# An antibody interface on a tail assembly protein

The target is a tail assembly protein: MTTNSPVVVTMKDIRACKMCSGGTRDFFRRHNMDWSKFLAEGLPEEQFIATGDAMAMQVVNKARERHGR

The starting binder is an antibody Fv: VH: EVQLVESGGALVQPGRSLRLSCAASGFSSDGGDSHWVRQAPGKGLEWVSGIAEIGGKTGYADSVKGRFTISRDNAKNSLYLQVNSLRAEDTALYYCVKIVAKVNRSSGPVTRNDYWGQGTLVTVSS VL: DIVMTQFPLSLPVTPGEPASISCRSSQSLQVSPDIHLLDWYLQKPGQSPQLLIYLNSRRTSGVPDRFSGSGSGTDFTLKISRVEAEDVGVYYCMQFRNPRTFGQGTRLEIK

The two are predicted to dock like this:
């Protein structure tokens, strides 16, 4: 049974893109993304996709690969 | 209130260069990618270049690659486009665009708004 | 580059009547079942363009609910349920899958 759960971006995906944690945290602040929730359970891919940011899209791609998508 | 004001457009001969500027106010703390979009007189929209918020990765339309350079000065809240080796087909109104996305932390939807300046006109004519 | 083709290019409409604008991409814009990398813009006469619909189906703030976007894959539609005089202008679809390209525009006019 394949899962159809929403793709969730986590810190693993940030690290896979070799992004620095300071820059990522600043990005979250600028977009009002919840850093604490991200560390605890991740965030839905849509929050990253909706930014339109090229690096955010790369992070989503890593998360999708991790989900088998 | 968010405002973008472009400047630096002029009437120039082919082969010349210009530096276009975009001054932003009212959203220095807001996140979003920045872009240049142009519109030739009486024609449609053409994306020209963009610069990513994270890492500053740049992108260019094939029609301007190698001739145009996008850059950003976050301290001055300014976006720039160096336009070199200008051709007649570069004649257009050049818009500065910033796309802002904000998350509603109460698990609400992401809102996304774009901001466009009034444009700065570049005319390339002999 | 991904080519965006709009139809029709000119759309005269009687006020109060519906309008439908089609956009076709040369490659799929779908990245997940519910997420498509396509936006719709309106440029009213004498104004800069403004975002209407993002991610195919989401209205940006201030956009009336008579505007709706739908479609998937390569075929997308913007609908206006009841055209008003303020809706006049040129409508553009834009893909941002790689890198960004606009359709050629659809001019909506009141008959």
């Amino acid at each position: 049974m394949t899962t159809n759960s929403p793709v969730v971006v986590t810190m693993k995906d940030i690290r896979a893109c070799k992004m620095c944690s300071g820059g990522t945290r600043d990005f979250f602040r600028r977009h009002n993304m919840d850093w604490s929730k991200f560390l605890a359970e991740g965030l839905p891919e849509e929050q990253f996709i909706a930014t339109g940011d090229a690096m955010a899209m790369q992070v989503v791609n890593k998360a999708r690969e991790r989900h088998g998508r | 209130e968010v405002q973008l004001v472009e400047s630096g457009g002029a009437l120039v001969q082919p082969g010349r260069s210009l530096r276009l500027s975009c001054a932003a106010s009212g959203f220095s703390s807001d996140g979003g990618d920045s872009h240049w979009v142009r519109q030739a007189p009486g024609k449609g929209l053409e994306w020209v270049s963009g610069i990513a918020e994270i890492g500053g990765k740049t992108g260019y339309a094939d029609s301007v690659k190698g001739r145009f350079t996008i850059s950003r000065d976050n301290a001055k809240n300014s976006l720039y486009l160096q336009v070199n080796s200008l051709r007649a087909e570069d004649t257009a109104l050049y818009y500065c665009v910033k796309i802002v996305a904000k998350v509603n932390r109460s698990s609400g939807p992401v809102t996304r708004n774009d901001y466009w300046g009034q444009g700065t006109l570049v005319t390339v004519s002999s | 580059d991904i080519v965006m083709t709009q139809f029709p290019l000119s759309l005269p409409v009687t006020p109060g009547e519906p309008a439908s604008i089609s956009c076709r991409s040369s490659q799929s814009l779908q990245v997940s079942p519910d997420i498509h990398l396509l936006d719709w813009y309106l440029q009213k006469p004498g104004q800069s363009p403004q975002l209407l619909i993002y991610l195919n189906s989401r209205r940006t703030s201030g956009v009336p609910d008579r505007f709706s976007g739908s479609g998937s894959g390569t075929d997308f539609t913007l609908k206006i349920s009841r055209v008003e005089a303020e809706d006049v202008g040129v409508y553009y679809c834009m893909q941002f899958r790689n890198p960004r390209t606009f359709g050629q525009g659809t001019r909506l006019e009141i008959k």

The site is largely helical. The heavy chain (HC) meets target F27, R30 and H31, the loop from N32 to D34, and the stretch around D53. The light chain (LC) lies against target E45, E46, I49, A50 and R64. Antibody residues always carry a chain label and are numbered sequentially along each chain, while unlabeled residues belong to the target. All structures and binding outcomes here are computed, not measured. Each variant is compared with its parent, the best design so far.

## Around target H31 and I49

The first variant is HC K102->H / LC L37->Y. The lysine rests against H31, and the leucine grazes I49 and M57. Predicted binding is much weaker, so the starting design remains the parent. No reliable pose emerges, leaving the cause unclear.

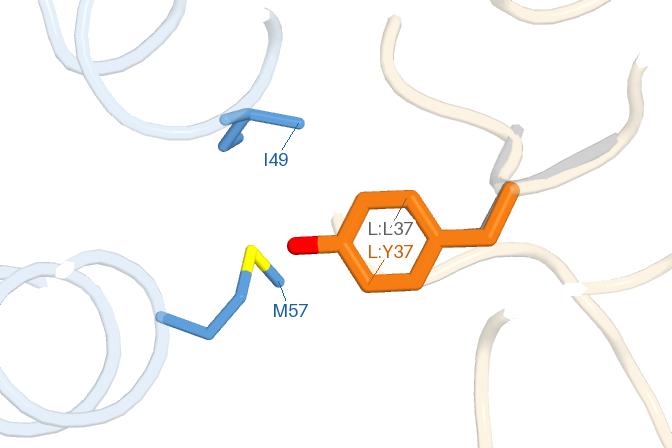
LC L37->Y overlaid on the parent's pose near I49 and M57, with the old side chain gray, the new one orange and target residues blue. The close-ups each come from a single predicted structure, whose polar contacts are dashed; some don't hold up in repeat predictions, and the text doesn't count them.

## CDR-H1 beside target R30 and D53

HC G31->Y / HC D33->K replaces a glycine that shares a backbone hydrogen bond with R30, and an aspartate that bonds to the backbone of D53 despite their like charges. Computed binding holds level, and the parent stays. The tyrosine finds no stable partner, and the lysine only brushes T51, G52 and D53. Lost hydrogen bonds may cancel any relief from repulsion.

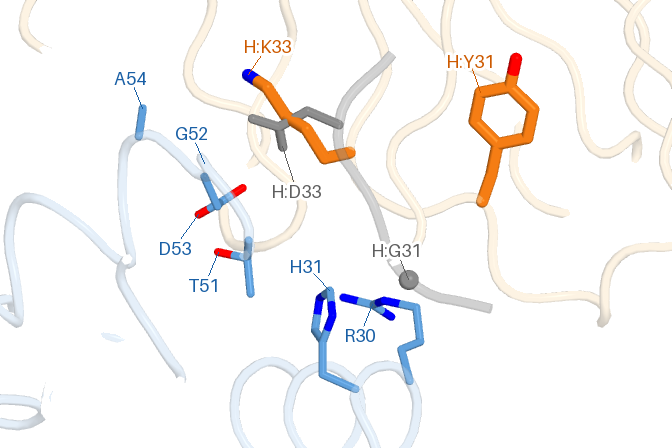
HC G31->Y / HC D33->K with target R30, H31 and T51 through A54.

HC G31->R / HC D33->N / HC V100->L changes the same two positions, plus a valine with no lasting target contact. Predicted affinity is about the same, and nothing is kept. The asparagine bonds to the backbone of T51 and G52, but the arginine puts positive charge near R30, possibly trading one repulsion for another.

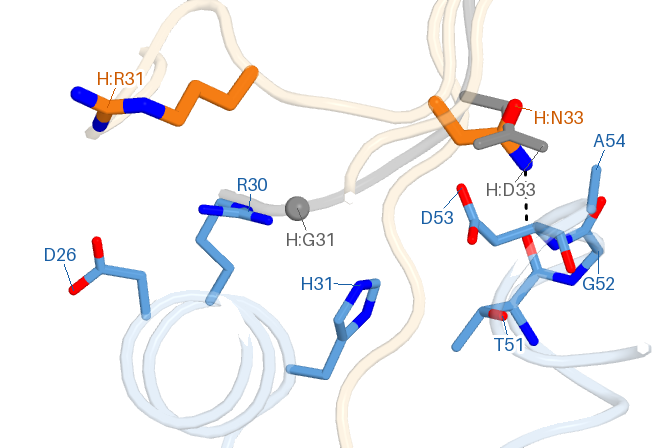
HC G31->R / HC D33->N near target R30, T51, G52 and D53.

HC D33->N alone replaces the aspartate facing D53. Computed binding goes up, and this variant becomes the parent. The amide again bonds to the backbone of T51 and G52. Asparagine probably suits this spot because it keeps aspartate's size, sheds its charge and can donate hydrogen bonds. One or both of its companions in the previous variant apparently mask that benefit.

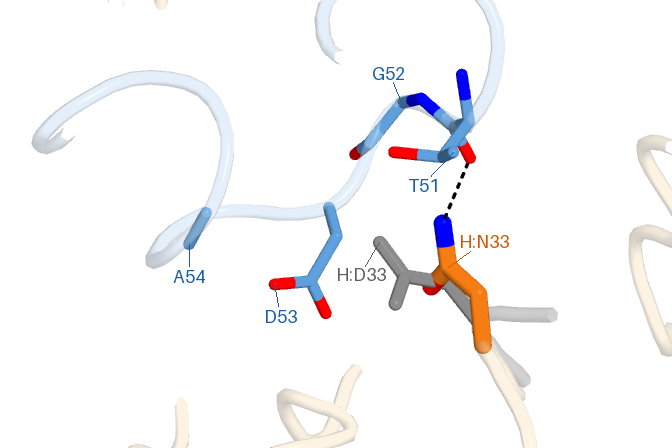
HC D33->N beside target T51, G52, D53 and A54.

## CDR-L1 and the helix carrying target R64

In LC V31->Y / LC L37->V / LC T60->A, the original valine bonds through its backbone to R64, the leucine grazes I49 and M57, and the threonine has no stable contact. Predicted affinity increases, and all three substitutions carry forward. The tyrosine keeps the backbone bond and lies against I49, M57, V60 and R64. Covering this largely nonpolar patch is the likeliest benefit, since the other two positions gain no contacts, but the tyrosine is not tested alone.

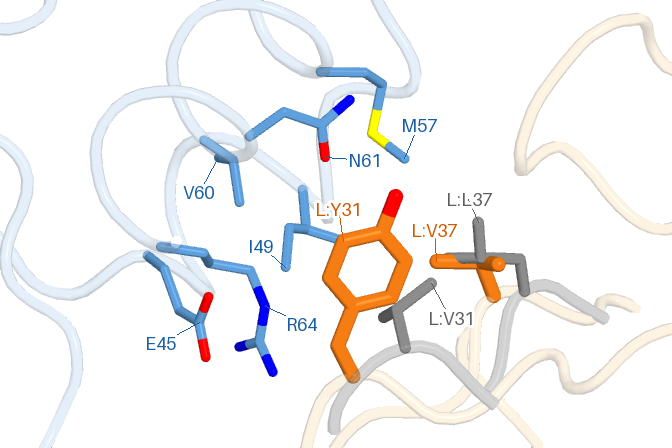
LC V31->Y / LC L37->V with target I49, M57, V60 and R64.

## The heavy-chain loops and their light-chain neighbors

HC G32->L / HC V100->L enlarges a glycine that just reaches R30 and a valine with no steady partner. The variant scores above the parent and replaces it. Both leucines touch R30 and H31 only lightly, while HC A101 and HC R112 gain contacts with A50. The leucines may help position the loops, though their own contacts do not explain the gain.

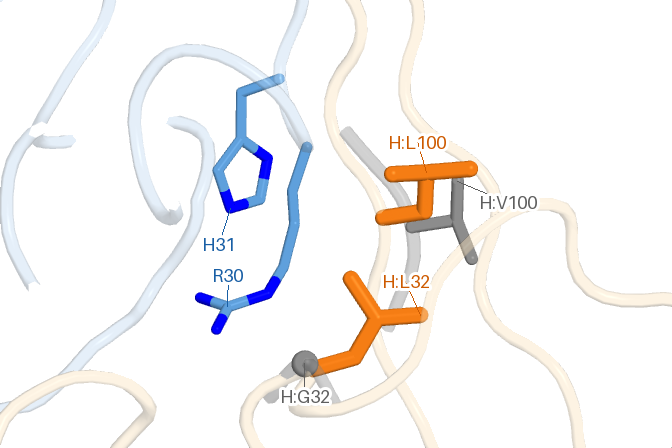
HC G32->L / HC V100->L near target R30 and H31.

HC A52->S adds a hydroxyl to a residue skimming D53, A54 and M55. Predicted binding is essentially unchanged, so alanine stays. Serine makes the same faint contacts, and its hydroxyl seems to find no target partner.

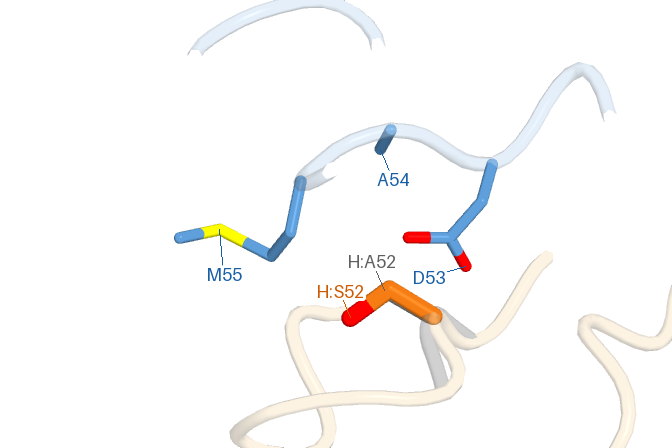
HC A52->S beside target D53, A54 and M55.

Next comes HC V103->T / LC V37->T / LC R58->L. HC V103 bonds through its backbone to H31 and N32 and sits against M33 and Q47. LC V37 grazes I49 and M57, and LC R58 forms a salt bridge with E46. The combination is computed to be unfavorable and is dropped. HC T103 keeps the backbone bonds and adds a bond to N32, but the M33 contact and the light-chain salt bridge both disappear. Either loss could be responsible.

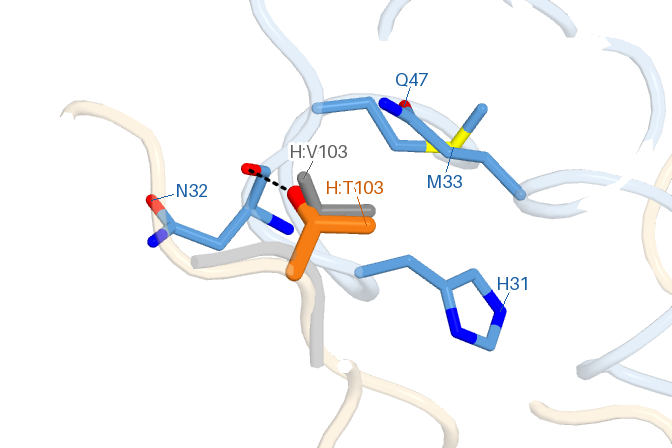
HC V103->T among target H31, N32, M33 and Q47.

In HC E53->L / HC R105->K / LC F96->H, the glutamate forms a salt bridge with R30 and a hydrogen bond to H31. The arginine bonds to N32 and M33, and the phenylalanine covers I49, G52 and M57. Computed binding goes down sharply, and the parent stands. Leucine still touches F27 but loses the links to R30 and H31, lysine loses the arginine's hydrogen bonds, and histidine barely reaches the phenylalanine's patch. Both polar pairing and nonpolar packing may matter here.

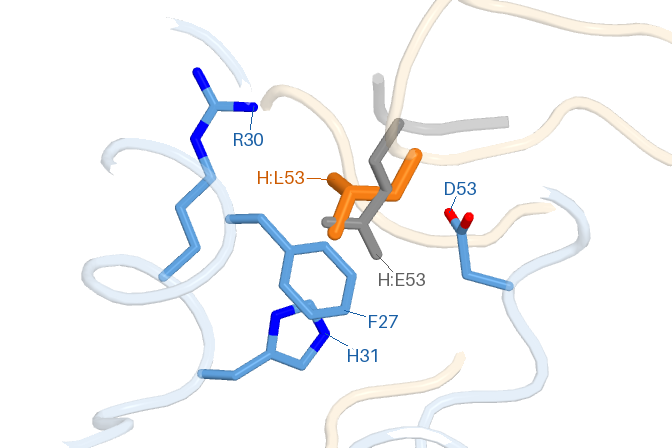
HC E53->L with target F27, R30, H31 and D53.

## CDR-H3 between the target's N32 loop and A50

HC V110->P replaces a valine resting on Q47 and A50. It scores level with the parent and is not kept. Proline preserves both contacts and adds E46, suggesting that either compact nonpolar residue serves.

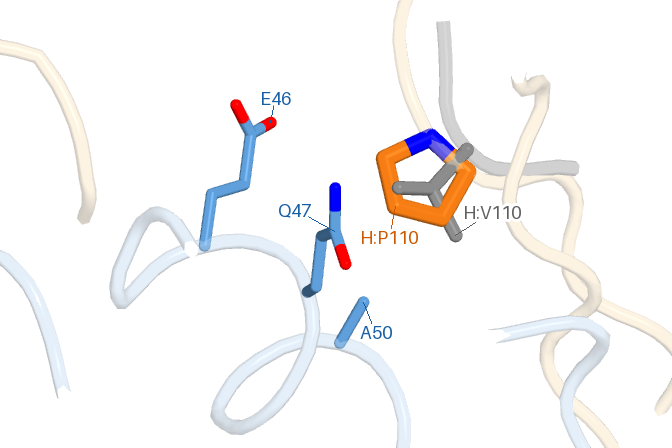
HC V110->P against target E46, Q47 and A50.

HC A52->S / HC R105->Q alters the alanine near M55 and the arginine that reaches N32, M33 and D34. Predicted affinity hardly moves, and the parent is retained. Serine now leans on M55, while glutamine has no lasting contact. The arginine's hydrogen bonds may be worth little, as is common where water competes for them.

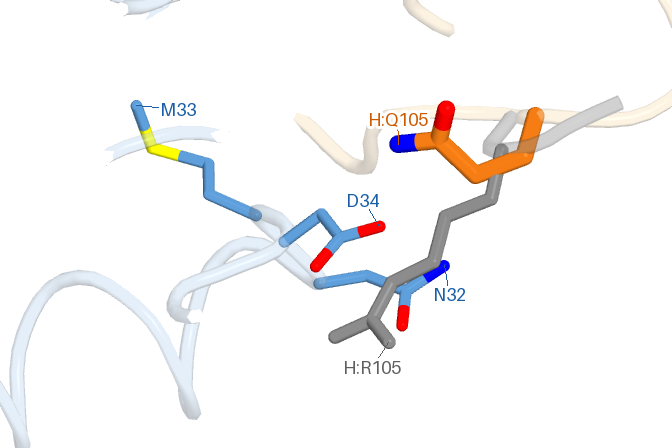
HC R105->Q near target N32, M33 and D34.

In HC A101->S / LC S32->M / LC I35->L, the alanine bonds through its backbone to H31 and touches A50 and T51. The serine grazes E45, and the isoleucine covers E45, E46 and I49. Computed binding is similar, and none is adopted. HC S101 adds a bond to H31 but loses T51, LC M32 reaches N4, S5 and P6, and LC L35 retains only E46. Gains and losses plausibly balance.

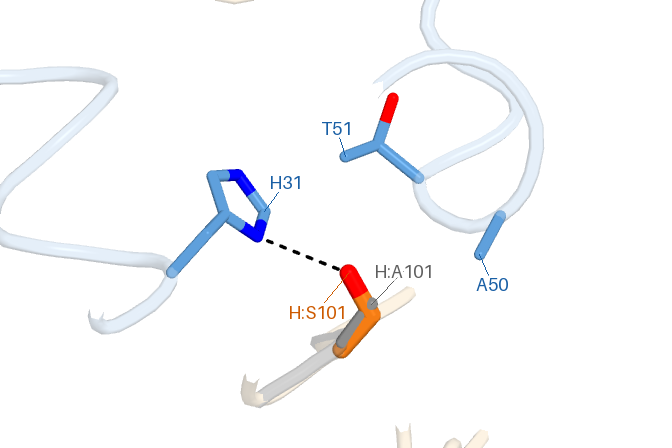
HC A101->S with target H31, A50 and T51.

HC R112->Y replaces an arginine that hydrogen-bonds to the backbone of A50. Predicted affinity decreases, so arginine stays. Tyrosine lies against A50 without that bond, and HC A101, LC Y31 and LC I35 each lose some packing. The ring may fit poorly enough to disturb other parts of the interface.

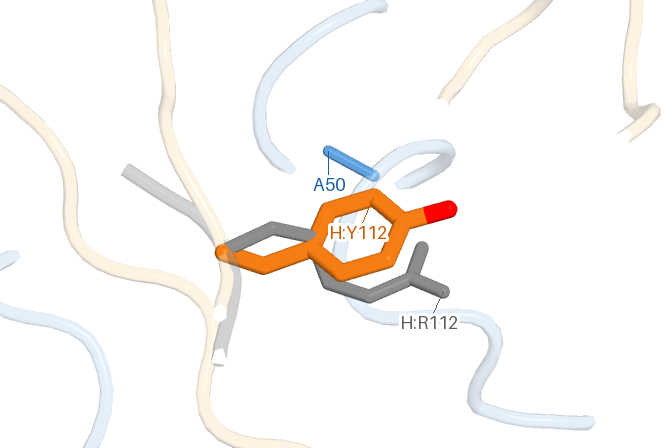
HC R112->Y beside target A50.

## Charged positions and the interface rim

HC N33->E / HC E53->K / HC A101->L changes the asparagine bonded to T51, the glutamate paired with R30, and the alanine against A50 and T51. The variant scores far below the parent and is discarded. There is no dependable pose to inspect. Like charges near D53 and R30, or crowding by leucine, are possible causes.

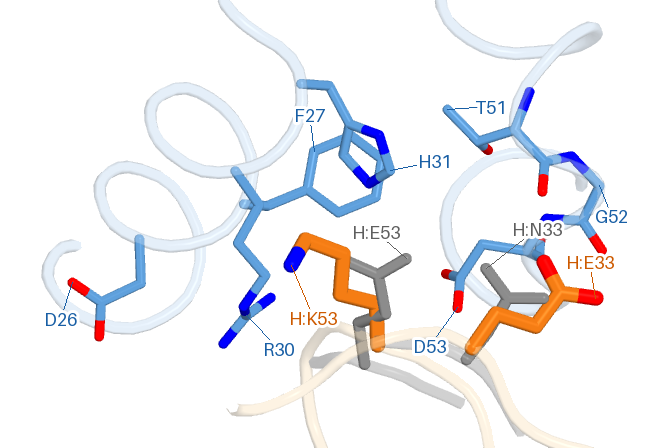
HC N33->E / HC E53->K overlaid on the parent's pose near target R30, H31, T51 and D53.

HC R105->K, on its own, replaces the arginine bonded to N32 and M33. Predicted binding is about as strong as before, and the parent remains. Lysine makes no stable contact, again suggesting that these bonds are dispensable. The earlier drop in the variant containing this substitution therefore probably comes from HC E53->L, LC F96->H or both.

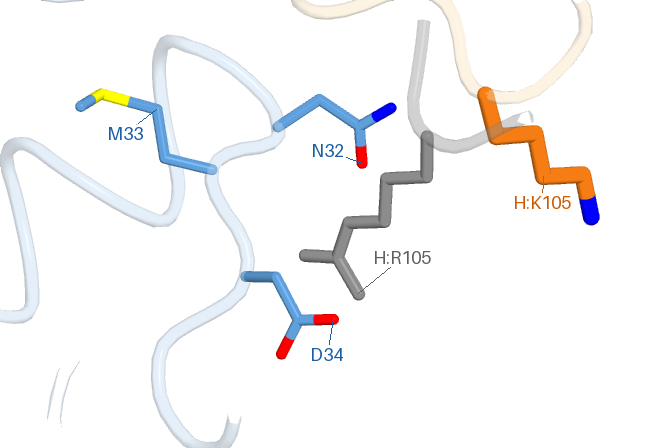
HC R105->K near target N32, M33 and D34.

In HC A52->R / HC I99->L / LC R58->Q, the alanine skims D53 through M55, the isoleucine grazes H31 and T51, and the arginine pairs with E46. Computed binding goes down, and the set is dropped. HC R52 contacts A54 and HC L99 brushes only T51, while the E46 salt bridge vanishes and LC Y31 loses R64. Both variants lacking this bridge score below the parent, which implicates it without isolating it.

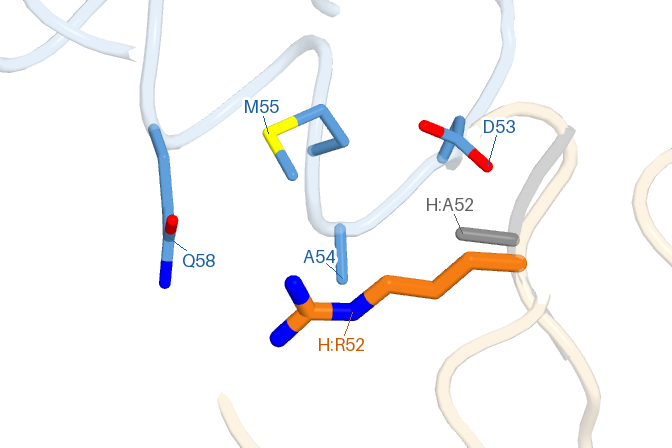
HC A52->R with target D53, A54, M55 and Q58.

LC S32->G removes a side chain that scarcely reaches E45. Predicted affinity stays level, and serine is retained. Glycine only brushes E45 and R64, consistent with a tolerant edge position.

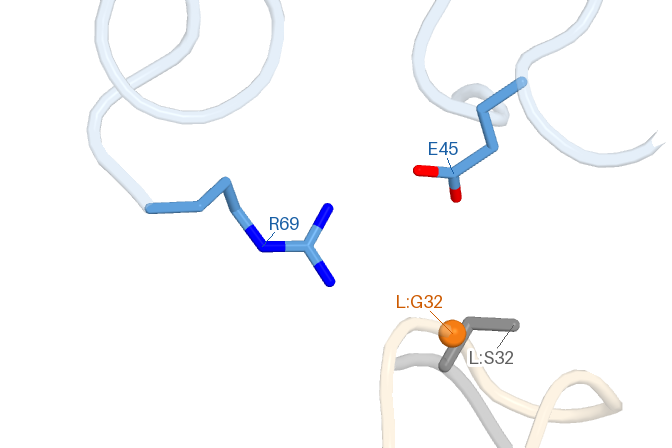
LC S32->G near target E45 and R69.

## The whole interface

The best design carries HC G32->L / HC D33->N / HC V100->L / LC V31->Y / LC L37->V / LC T60->A. Its predicted binding is much stronger than that of the starting design, and its interface is modeled with confidence.

Its sequence is: VH: EVQLVESGGALVQPGRSLRLSCAASGFSSDGLNSHWVRQAPGKGLEWVSGIAEIGGKTGYADSVKGRFTISRDNAKNSLYLQVNSLRAEDTALYYCVKILAKVNRSSGPVTRNDYWGQGTLVTVSS VL: DIVMTQFPLSLPVTPGEPASISCRSSQSLQYSPDIHVLDWYLQKPGQSPQLLIYLNSRRASGVPDRFSGSGSGTDFTLKISRVEAEDVGVYYCMQFRNPRTFGQGTRLEIK

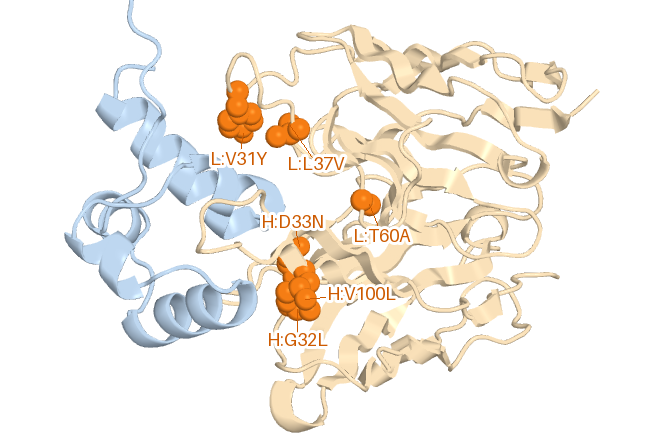
The final complex, with the target pale blue, the binder pale orange and side chains that differ from the start as orange spheres.

The predictions most clearly favor a small neutral hydrogen-bond donor, HC N33, beside target T51 through D53, and arginine over tyrosine at HC 112, facing A50. Combined substitutions also support an aromatic LC Y31 over I49, M57 and V60, along with leucines at HC 32 and HC 100. Similarly indirect evidence favors keeping acidic HC E53 against R30 and H31, basic LC R58 against E46, and nonpolar LC F96 and HC V103 against M57 and M33, respectively.

The models tolerate serine at HC 52, lysine or glutamine at HC 105, proline at HC 110 and glycine at LC 32. They argue against placing like charges beside R30 or D53, giving up the salt bridges to R30 and E46, or combining HC K102->H with LC L37->Y.